The target is a carrier domain-containing protein from Actinomycetes, possibly a single domain of it: MTTIDTDEIQARVTSFIVDHLLGSESAGELDADSPLLEWGVLNSMNTARLLTFIREELHVSVPPTAITGRHFRSINTITSLVRSLLPTEVASA

The starting binder is a nanobody: EVQLVESGGGLVQPGRSLTLSCAASGSISDRIYMGWYRQAPGKQRELVAAIVRSVILRADSVKGRFTISRDNAKNSIYLQMNSLRPEDTALYYCARFDTSRGGSSYWGQGTQVTVSS

The predicted pose of the binder on its target:
Amino acid sequence: MTTIDTDEIQARVTSFIVDHLLGSESAGELDADSPLLEWGVLNSMNTARLLTFIREELHVSVPPTAITGRHFRSINTITSLVRSLLPTEVASA
Amino acid sequence: EVQLVESGGGLVQPGRSLTLSCAASGSISDRIYMGWYRQAPGKQRELVAAIVRSVILRADSVKGRFTISRDNAKNSIYLQMNSLRPEDTALYYCARFDTSRGGSSYWGQGTQVTVSS
């Protein structure tokens, strides 16, 4: 199974948010640390849409206990969550 | 198949400016996520700035100093780097992520930026 790296996770999450979740009202600069929940980009409906995207396109199922404001605050925290839920590669401990 | 070629790197003194260019061999569109990444010796690769549609992502360390832009007619993205600091020294890569179904990632060879007195 091919592992997806962090930069690709970020690119895919960002593109989904921009293409599907940003309304015309958010034409300003978006940063990887921008507070998506405070800006209203992620509401309950858009978070569910993002979770479906993560499951179907990134092949990661986010457990309900990980669906928190801290994990979904920004592109960076979403990327870190997804990265942490990927299967661990073979590693020398 | 997309090829990315960076240019514009070099040796500069602190406080000076550089413009990096990345030319793509294929057409680019606003929907294509493209960006600049950098890797200093002994460090992990990090995002510098990326652009998709009208949205710009930038690392906190370069906010107010670096600006990414896109010119679809020239199939190119640019990185304007102002107020350069020694910690900006790195190999700078252009990257393209085709995030559509079955999409691939593409990386350039890198252009070296060295900021030193």

The site on the target combines a helical face, running from D7 to D19 with F53 and E57 nearby, and a loop from S24 to A32. It is rich in acidic residues, but also offers nonpolar surface at A11, F16, V18 and L30. Numbering is sequential along each chain and follows no antibody scheme. All structures and binding outcomes here are computed, and none has been measured.

At the start, the binder's R31 and R53 form salt bridges with target D19, R45 with target D5 and D7, R58 with target E29, and K63 with target D31. Binder Y33 in CDR1 and F97 and T99 in CDR3 lie against the helix, while V52, V55 and L57 in CDR2 cover the surface from helix to loop. Each variant is made from the best design so far, called the reference, and compared with it.

## Variant 1: positions 33, 55 and 57

Y33→F, V55→L and L57→P in the binder are expected to lower affinity for the target sharply. In the reference, Y33 rests on target A11 and T14, V55 on target V18 and L30, and L57 on target T14, D31 and A32. The variant cannot be placed reliably, so its contacts are unknown.

Phenylalanine removes a hydroxyl, leucine adds bulk, and proline restricts the backbone and removes its amide hydrogen. Any of these could disturb the fit. The starting design remains the reference.

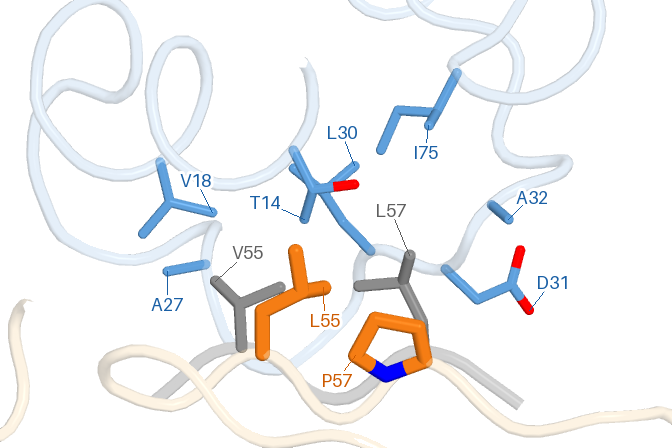
Binder edits V55→L and L57→P near target T14, V18, L30 and A32, with old side chains in gray, new ones in orange and target residues in blue. The close-ups each come from a single predicted structure, whose polar contacts are dashed; the text goes by what most predictions agree on, which may be fewer bonds.

## Variant 2: positions 52 and 100

The edits under evaluation are V52→I and S100→D, and the result is predicted to be a tighter binder than the reference. Binder V52 touches target V18, and isoleucine, one carbon larger, keeps that contact while reaching target S15. In CDR3, S100 only grazes target R12, and D100 has no lasting partner.

CDR2 also gains backbone hydrogen bonds from S54 and I56 to target G28, and S54 settles against target A27, although L57 leaves target D31. The contacts suggest that isoleucine helps seat CDR2, but neither edit is tested alone. Both are carried forward in the new reference.

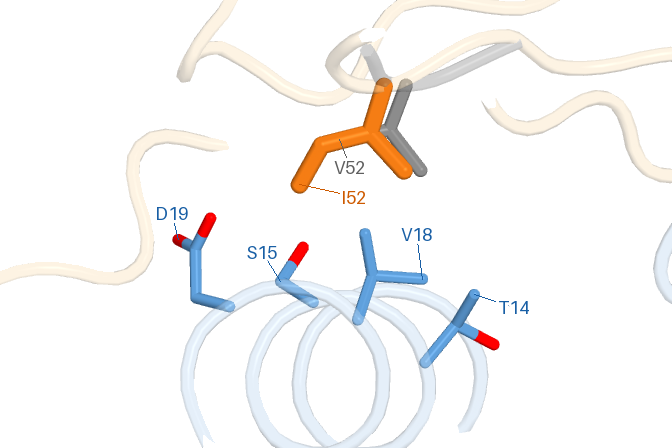
Binder edit V52→I beside target T14, S15, V18 and D19.

## Variant 3: positions 57 and 104

If L57→M and S104→W are made, the binder is predicted to bind far worse. Binder L57 sits against target T14 and L30 in the reference, while S104 just brushes target R12. No dependable complex emerges for the variant. Flexible methionine may fill the leucine's space less well, or tryptophan may be too large for its place in CDR3. The reference stays.

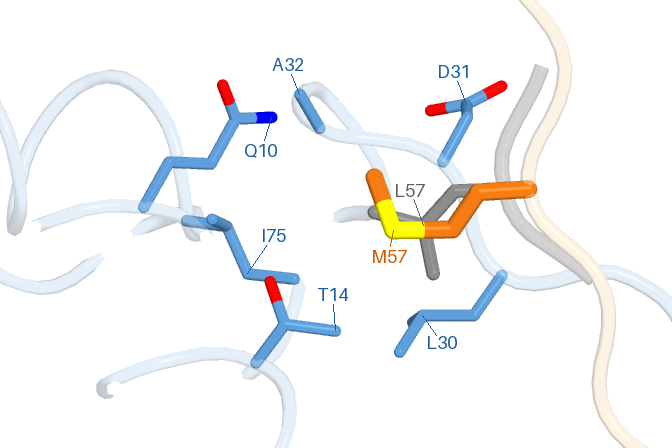
Binder edit L57→M among target Q10, T14, L30 and A32.

## Variant 4: positions 55 and 57

V55→S and L57→K are expected to weaken binding greatly. The original binder residues together cover target T14, V18 and L30. Serine offers less nonpolar surface, and lysine brings a charge that is costly to bury, even on an acidic target. Lost hydrophobic packing is a plausible cause, though there is no trustworthy pose to check it against. Neither edit is kept.

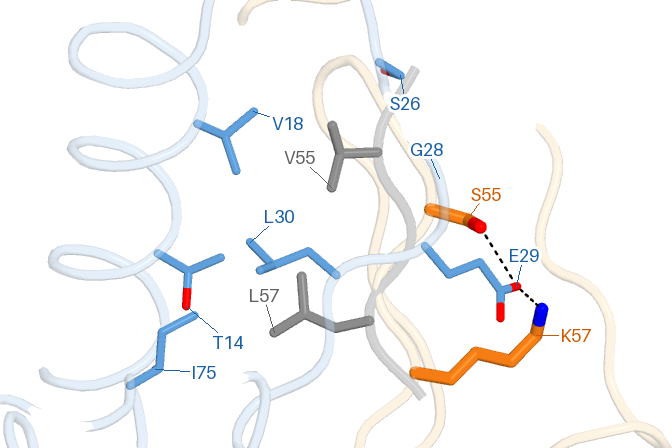
Binder edits V55→S and L57→K near target T14, V18, E29 and L30.

## Variant 5: positions 33, 55 and 102

With Y33→L, V55→F and G102→S in place, the binder is predicted to underperform the reference by a wide margin. The edits remove the ring that lies on target A11 and T14, put a large ring where valine meets target V18 and L30, and replace a glycine whose backbone hydrogen-bonds to target R12. The variant's position on the target is uncertain, and the effects cannot be separated. The reference is unchanged.

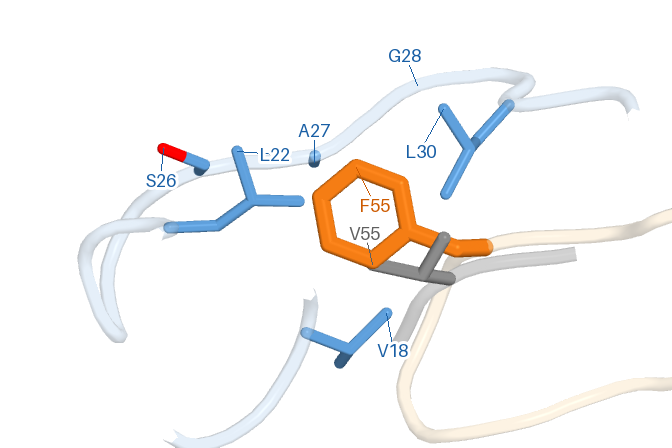
Binder edit V55→F facing target V18, L22, S26 and L30.

## Variant 6: positions 33 and 55

Carrying just Y33→L and V55→F, the binder is expected to bind much less readily. Again no convincing pose appears, although binder G102 is intact, so the loss does not require the glycine edit. Leucine may be a poor substitute for a flat ring on target A11 and T14, or phenylalanine may crowd target V18 and L30. Both edits are dropped.

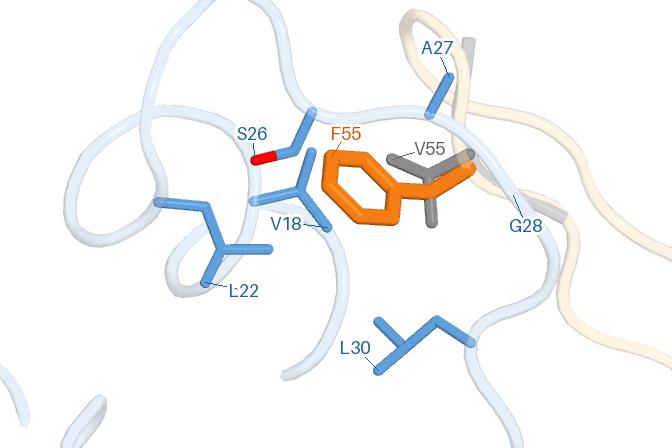
Binder edit V55→F with target V18, A27, G28 and L30.

## Variant 7: positions 53 and 58

R53→H and R58→Y in the binder are expected to lower affinity steeply. In the reference, R53 leans on target V18 and pairs with target D19, while R58 lies along target E29 and forms a salt bridge with it. Histidine is shorter and mostly uncharged at neutral pH, and tyrosine is neutral. The loss of charge pairing is a likely explanation, but the variant yields no reliable structure. The reference keeps both arginines.

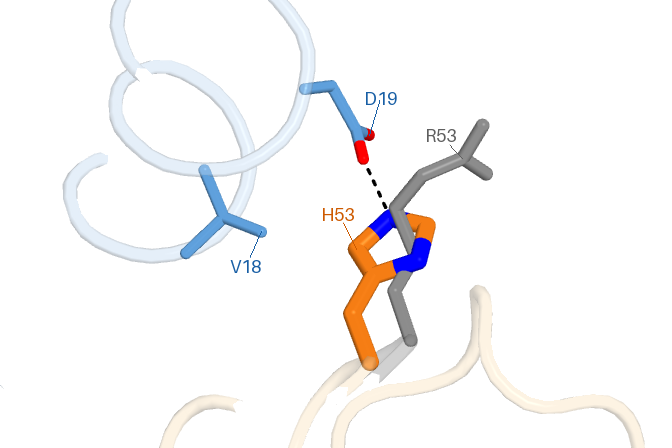
Binder edit R53→H next to target V18 and D19.

## Variant 8: positions 33 and 52

Here the edits are Y33→I and I52→L, and the modelled result is a far looser binder than the reference. Binder Y33 and I52 cover neighboring parts of the target helix, at A11 and T14 and at S15 and V18 respectively. Both replacements are hydrophobic, but one loses the ring and the other moves a branch point. With no clear pose, we can only infer that shape matters as well as hydrophobicity. Neither edit goes forward.

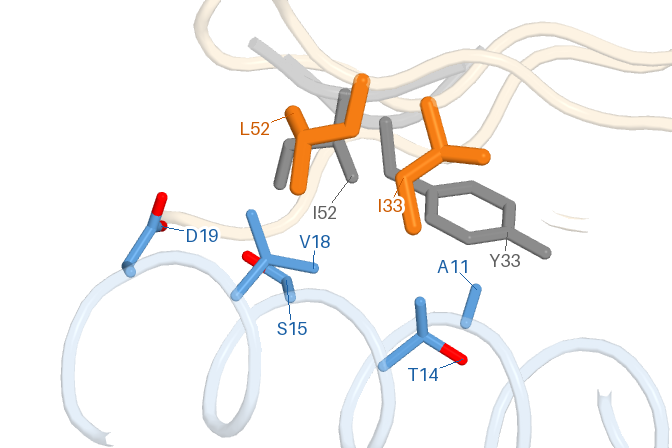
Binder edits Y33→I and I52→L along target A11, T14, S15 and V18.

## Variant 9: positions 56, 97 and 99

If I56→F, F97→H and T99→I are made, the binder is predicted to bind better. Binder position 56 keeps its backbone hydrogen bonds to target G28 and L30, and phenylalanine adds packing against target G28 and E29. Where T99 meets only target S15, I99 also reaches target F16 and F53, so a hydrocarbon side chain now meets aromatic surface. H97 retains the contacts with target E8 and A11 but gives up D7.

Elsewhere, binder R53 gains packing on target D19 and V55 on target S26, while R58 loses its packing on target E29 and W107 on target D7. The added surface at 56 and 99 plausibly outweighs these losses, though no single edit can be credited. All three enter the new reference.

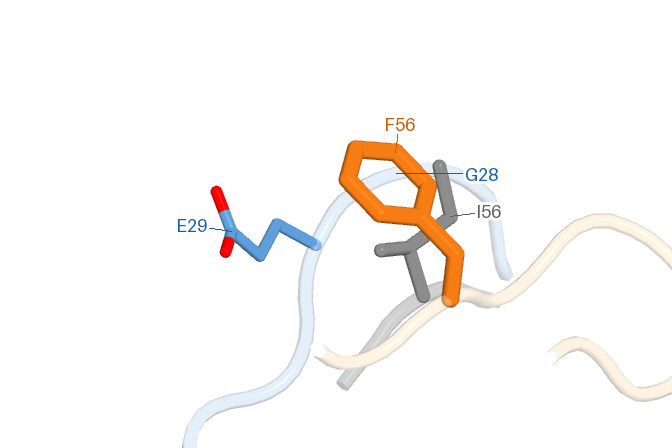
Binder edit I56→F beside target G28 and E29.

## Variant 10: positions 103 and 104

G103→E and S104→Y are expected to weaken binding. Binder position 103 skims target R12 both before and after, and Y104 makes only a marginal contact with it where serine has no steady one. Binder R53 loses its packing on target D19, and binder D60 comes near the like-charged target D33. The larger side chains gain almost nothing, but the contacts do not clearly explain the decline. The reference stands.

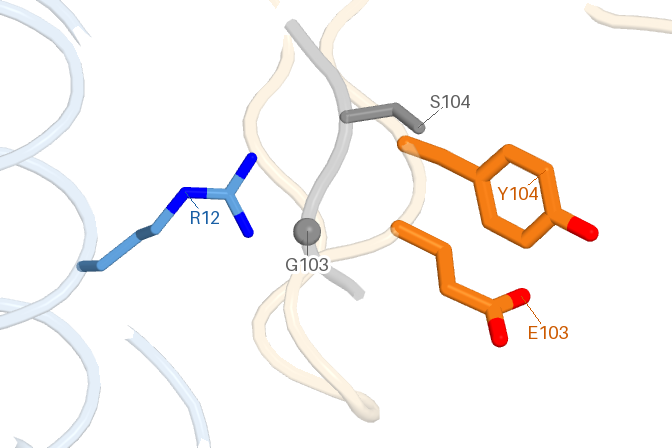
Binder edits G103→E and S104→Y near target R12.

## Variant 11: positions 52, 57 and 102

With I52→M, L57→V and G102→Y in place, predicted binding falls far short of the reference. There, binder I52 covers target S15 and V18, L57 reaches target T14, L30 and A32, and G102 has no stable contact. Methionine is more flexible, valine is shorter, and tyrosine limits the shapes that CDR3 can take. Each could contribute, and no credible pose is available to distinguish them. None is retained.

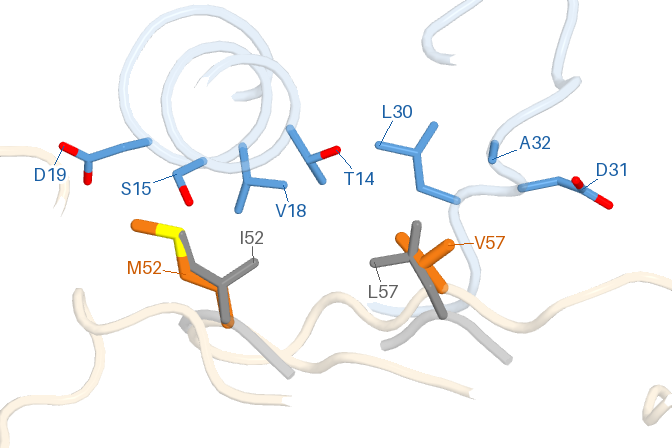
Binder edits I52→M and L57→V with target T14, S15, V18, L30 and A32.

## Variant 12: positions 57 and 58

Given L57→V and R58→A, the binder is expected to engage the target far less readily. Valine may not span target T14, L30 and A32 as leucine does, and alanine cannot form the salt bridge to target E29. These remain inferences, because the variant has no well-defined placement. The reference is kept.

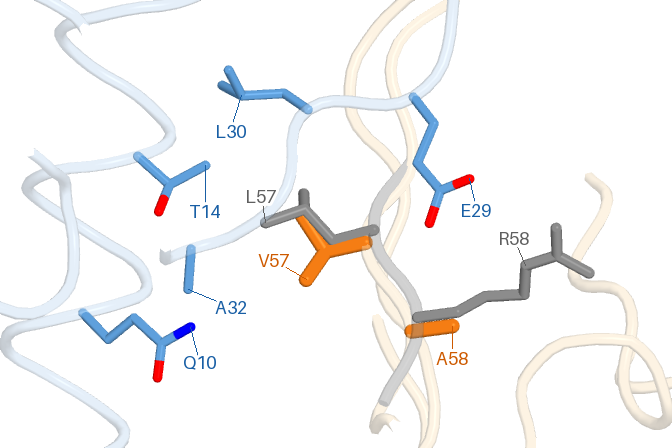
Binder edits L57→V and R58→A near target T14, E29, L30 and A32.

## Variant 13: positions 100, 101 and 103

D100→S, R101→P and G103→E in the binder are expected to leave affinity about the same. In the reference, D100 and R101 hardly reach target E57. Afterward S100 brushes target R12, P101 still grazes target E57, and position 103 goes from a faint contact with target R12 to a backbone hydrogen bond. This stretch of CDR3 seems peripheral, and the reference is not replaced.

As in variant 10, binder D60 approaches target D33 and R53 loses packing on target D19. Since these shifts and G103→E are tolerated here, S104→Y becomes the likelier cause of that earlier decline.

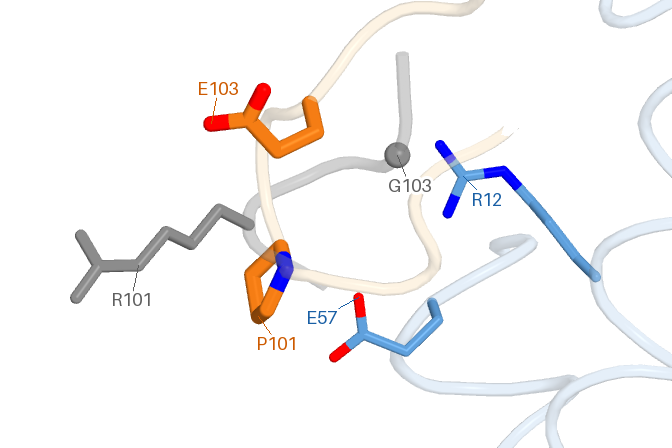
Binder edits R101→P and G103→E with target R12 and E57.

## Variant 14: positions 55 and 105

The pair being evaluated is V55→I and S105→Y, and it gives a looser predicted binder than the reference. I55 keeps target V18, S26 and L30 and adds L22 and A27. Y105 lies on target E8 and A11 but loses serine's hydrogen bond to E8. Binder H97 shifts from target A11 toward R12 and S15, and binder I99 picks up target D19.

Broader contact need not mean a better fit. The lost hydrogen bond or crowding by either larger residue may be responsible. Both edits are set aside.

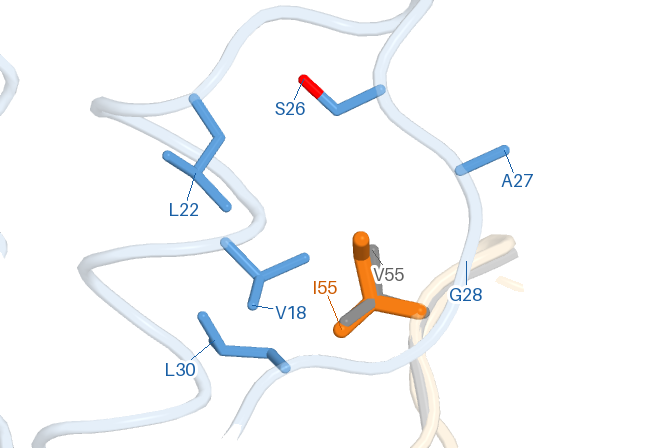
Binder edit V55→I among target V18, L22, S26, A27 and L30.

## Variant 15: positions 56 and 99

If F56→I and I99→T are made, restoring the starting residues, predicted binding becomes much worse. I56 loses the backbone hydrogen bonds to target G28 and L30 and the packing on G28 and E29, and binder S54 also lets go of the loop. T99 contacts target R12 and S15 but leaves F16 and F53.

Binder H97 is still present, so it does not appear to carry the gain of variant 9 by itself. Positions 56 and 99 matter as a pair, with their separate shares unknown. The reference holds.

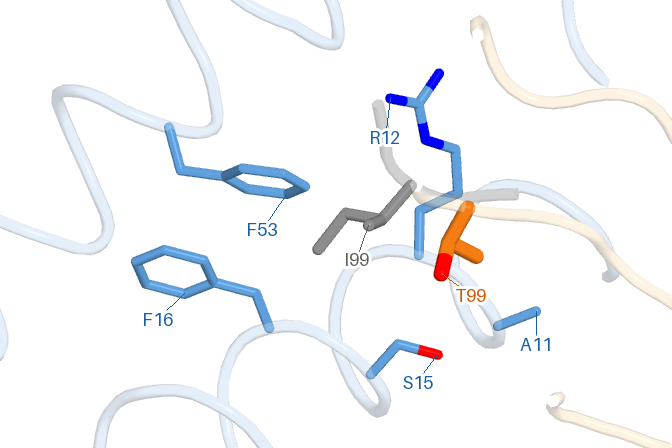
Binder edit I99→T near target R12, S15, F16 and F53.

## Variant 16: positions 55, 56 and 99

V55→T, F56→I and I99→T are expected to weaken binding severely. T55 keeps target V18 and L30 but loses S26, T99 again leaves target F16 and F53, and binder R31 loses its salt bridge to target D19. This time I56 retains the backbone hydrogen bonds, though not phenylalanine's packing, which suggests that those bonds alone are not enough. The edits are not adopted.

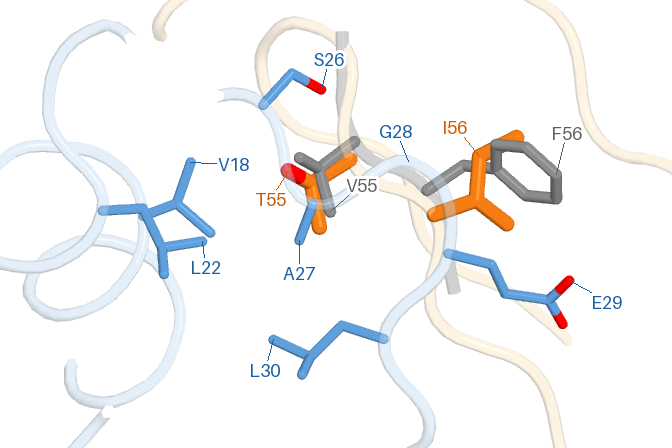
Binder edits V55→T and F56→I with target V18, S26, G28, E29 and L30.

## The final design

The best design is variant 9, which carries V52→I, I56→F, F97→H, T99→I and S100→D. It is predicted to bind far better than the start, with moderate confidence in the modelled interface.

Its sequence is: EVQLVESGGGLVQPGRSLTLSCAASGSISDRIYMGWYRQAPGKQRELVAAIIRSVFLRADSVKGRFTISRDNAKNSIYLQMNSLRPEDTALYYCARHDIDRGGSSYWGQGTQVTVSS

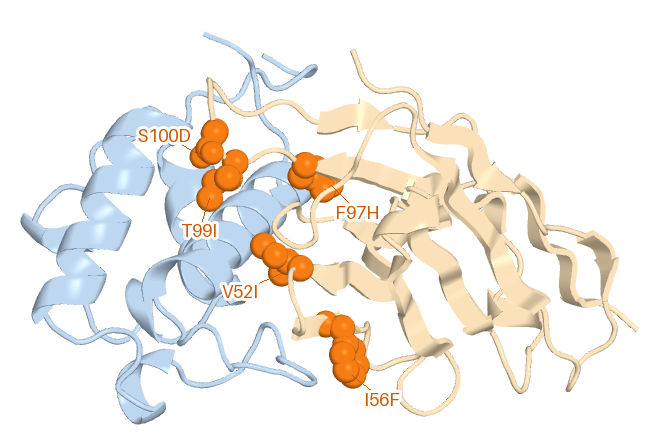
The whole final complex, with the target in pale blue, the binder in pale orange and side chains that differ from the start as orange spheres.

## What this target wants

The predictions favor a closely fitted, hydrophobic CDR2: isoleucine at 52 on target S15 and V18, a small valine at 55 on target V18 and L30, and leucine at 57 on target T14, L30 and A32. The backbones of binder S54 and F56 hydrogen-bond to the target loop. An aromatic residue at 56 is favored together with a nonpolar one at 99 that reaches target F16 and F53.

Around this core, the favored design keeps Y33 on the target helix and a small hydrogen-bonding serine at 105 beside target E8. Its positive residues R31, R45, R53, R58 and K63 pair with the target's acidic side chains.

The predictions disfavor variants that replace binder Y33, V55 or L57, remove the CDR2 arginines, or put large aromatics at 104 or 105, although all of this evidence comes from combined edits. Binder positions 100, 101 and 103 appear to offer the most freedom.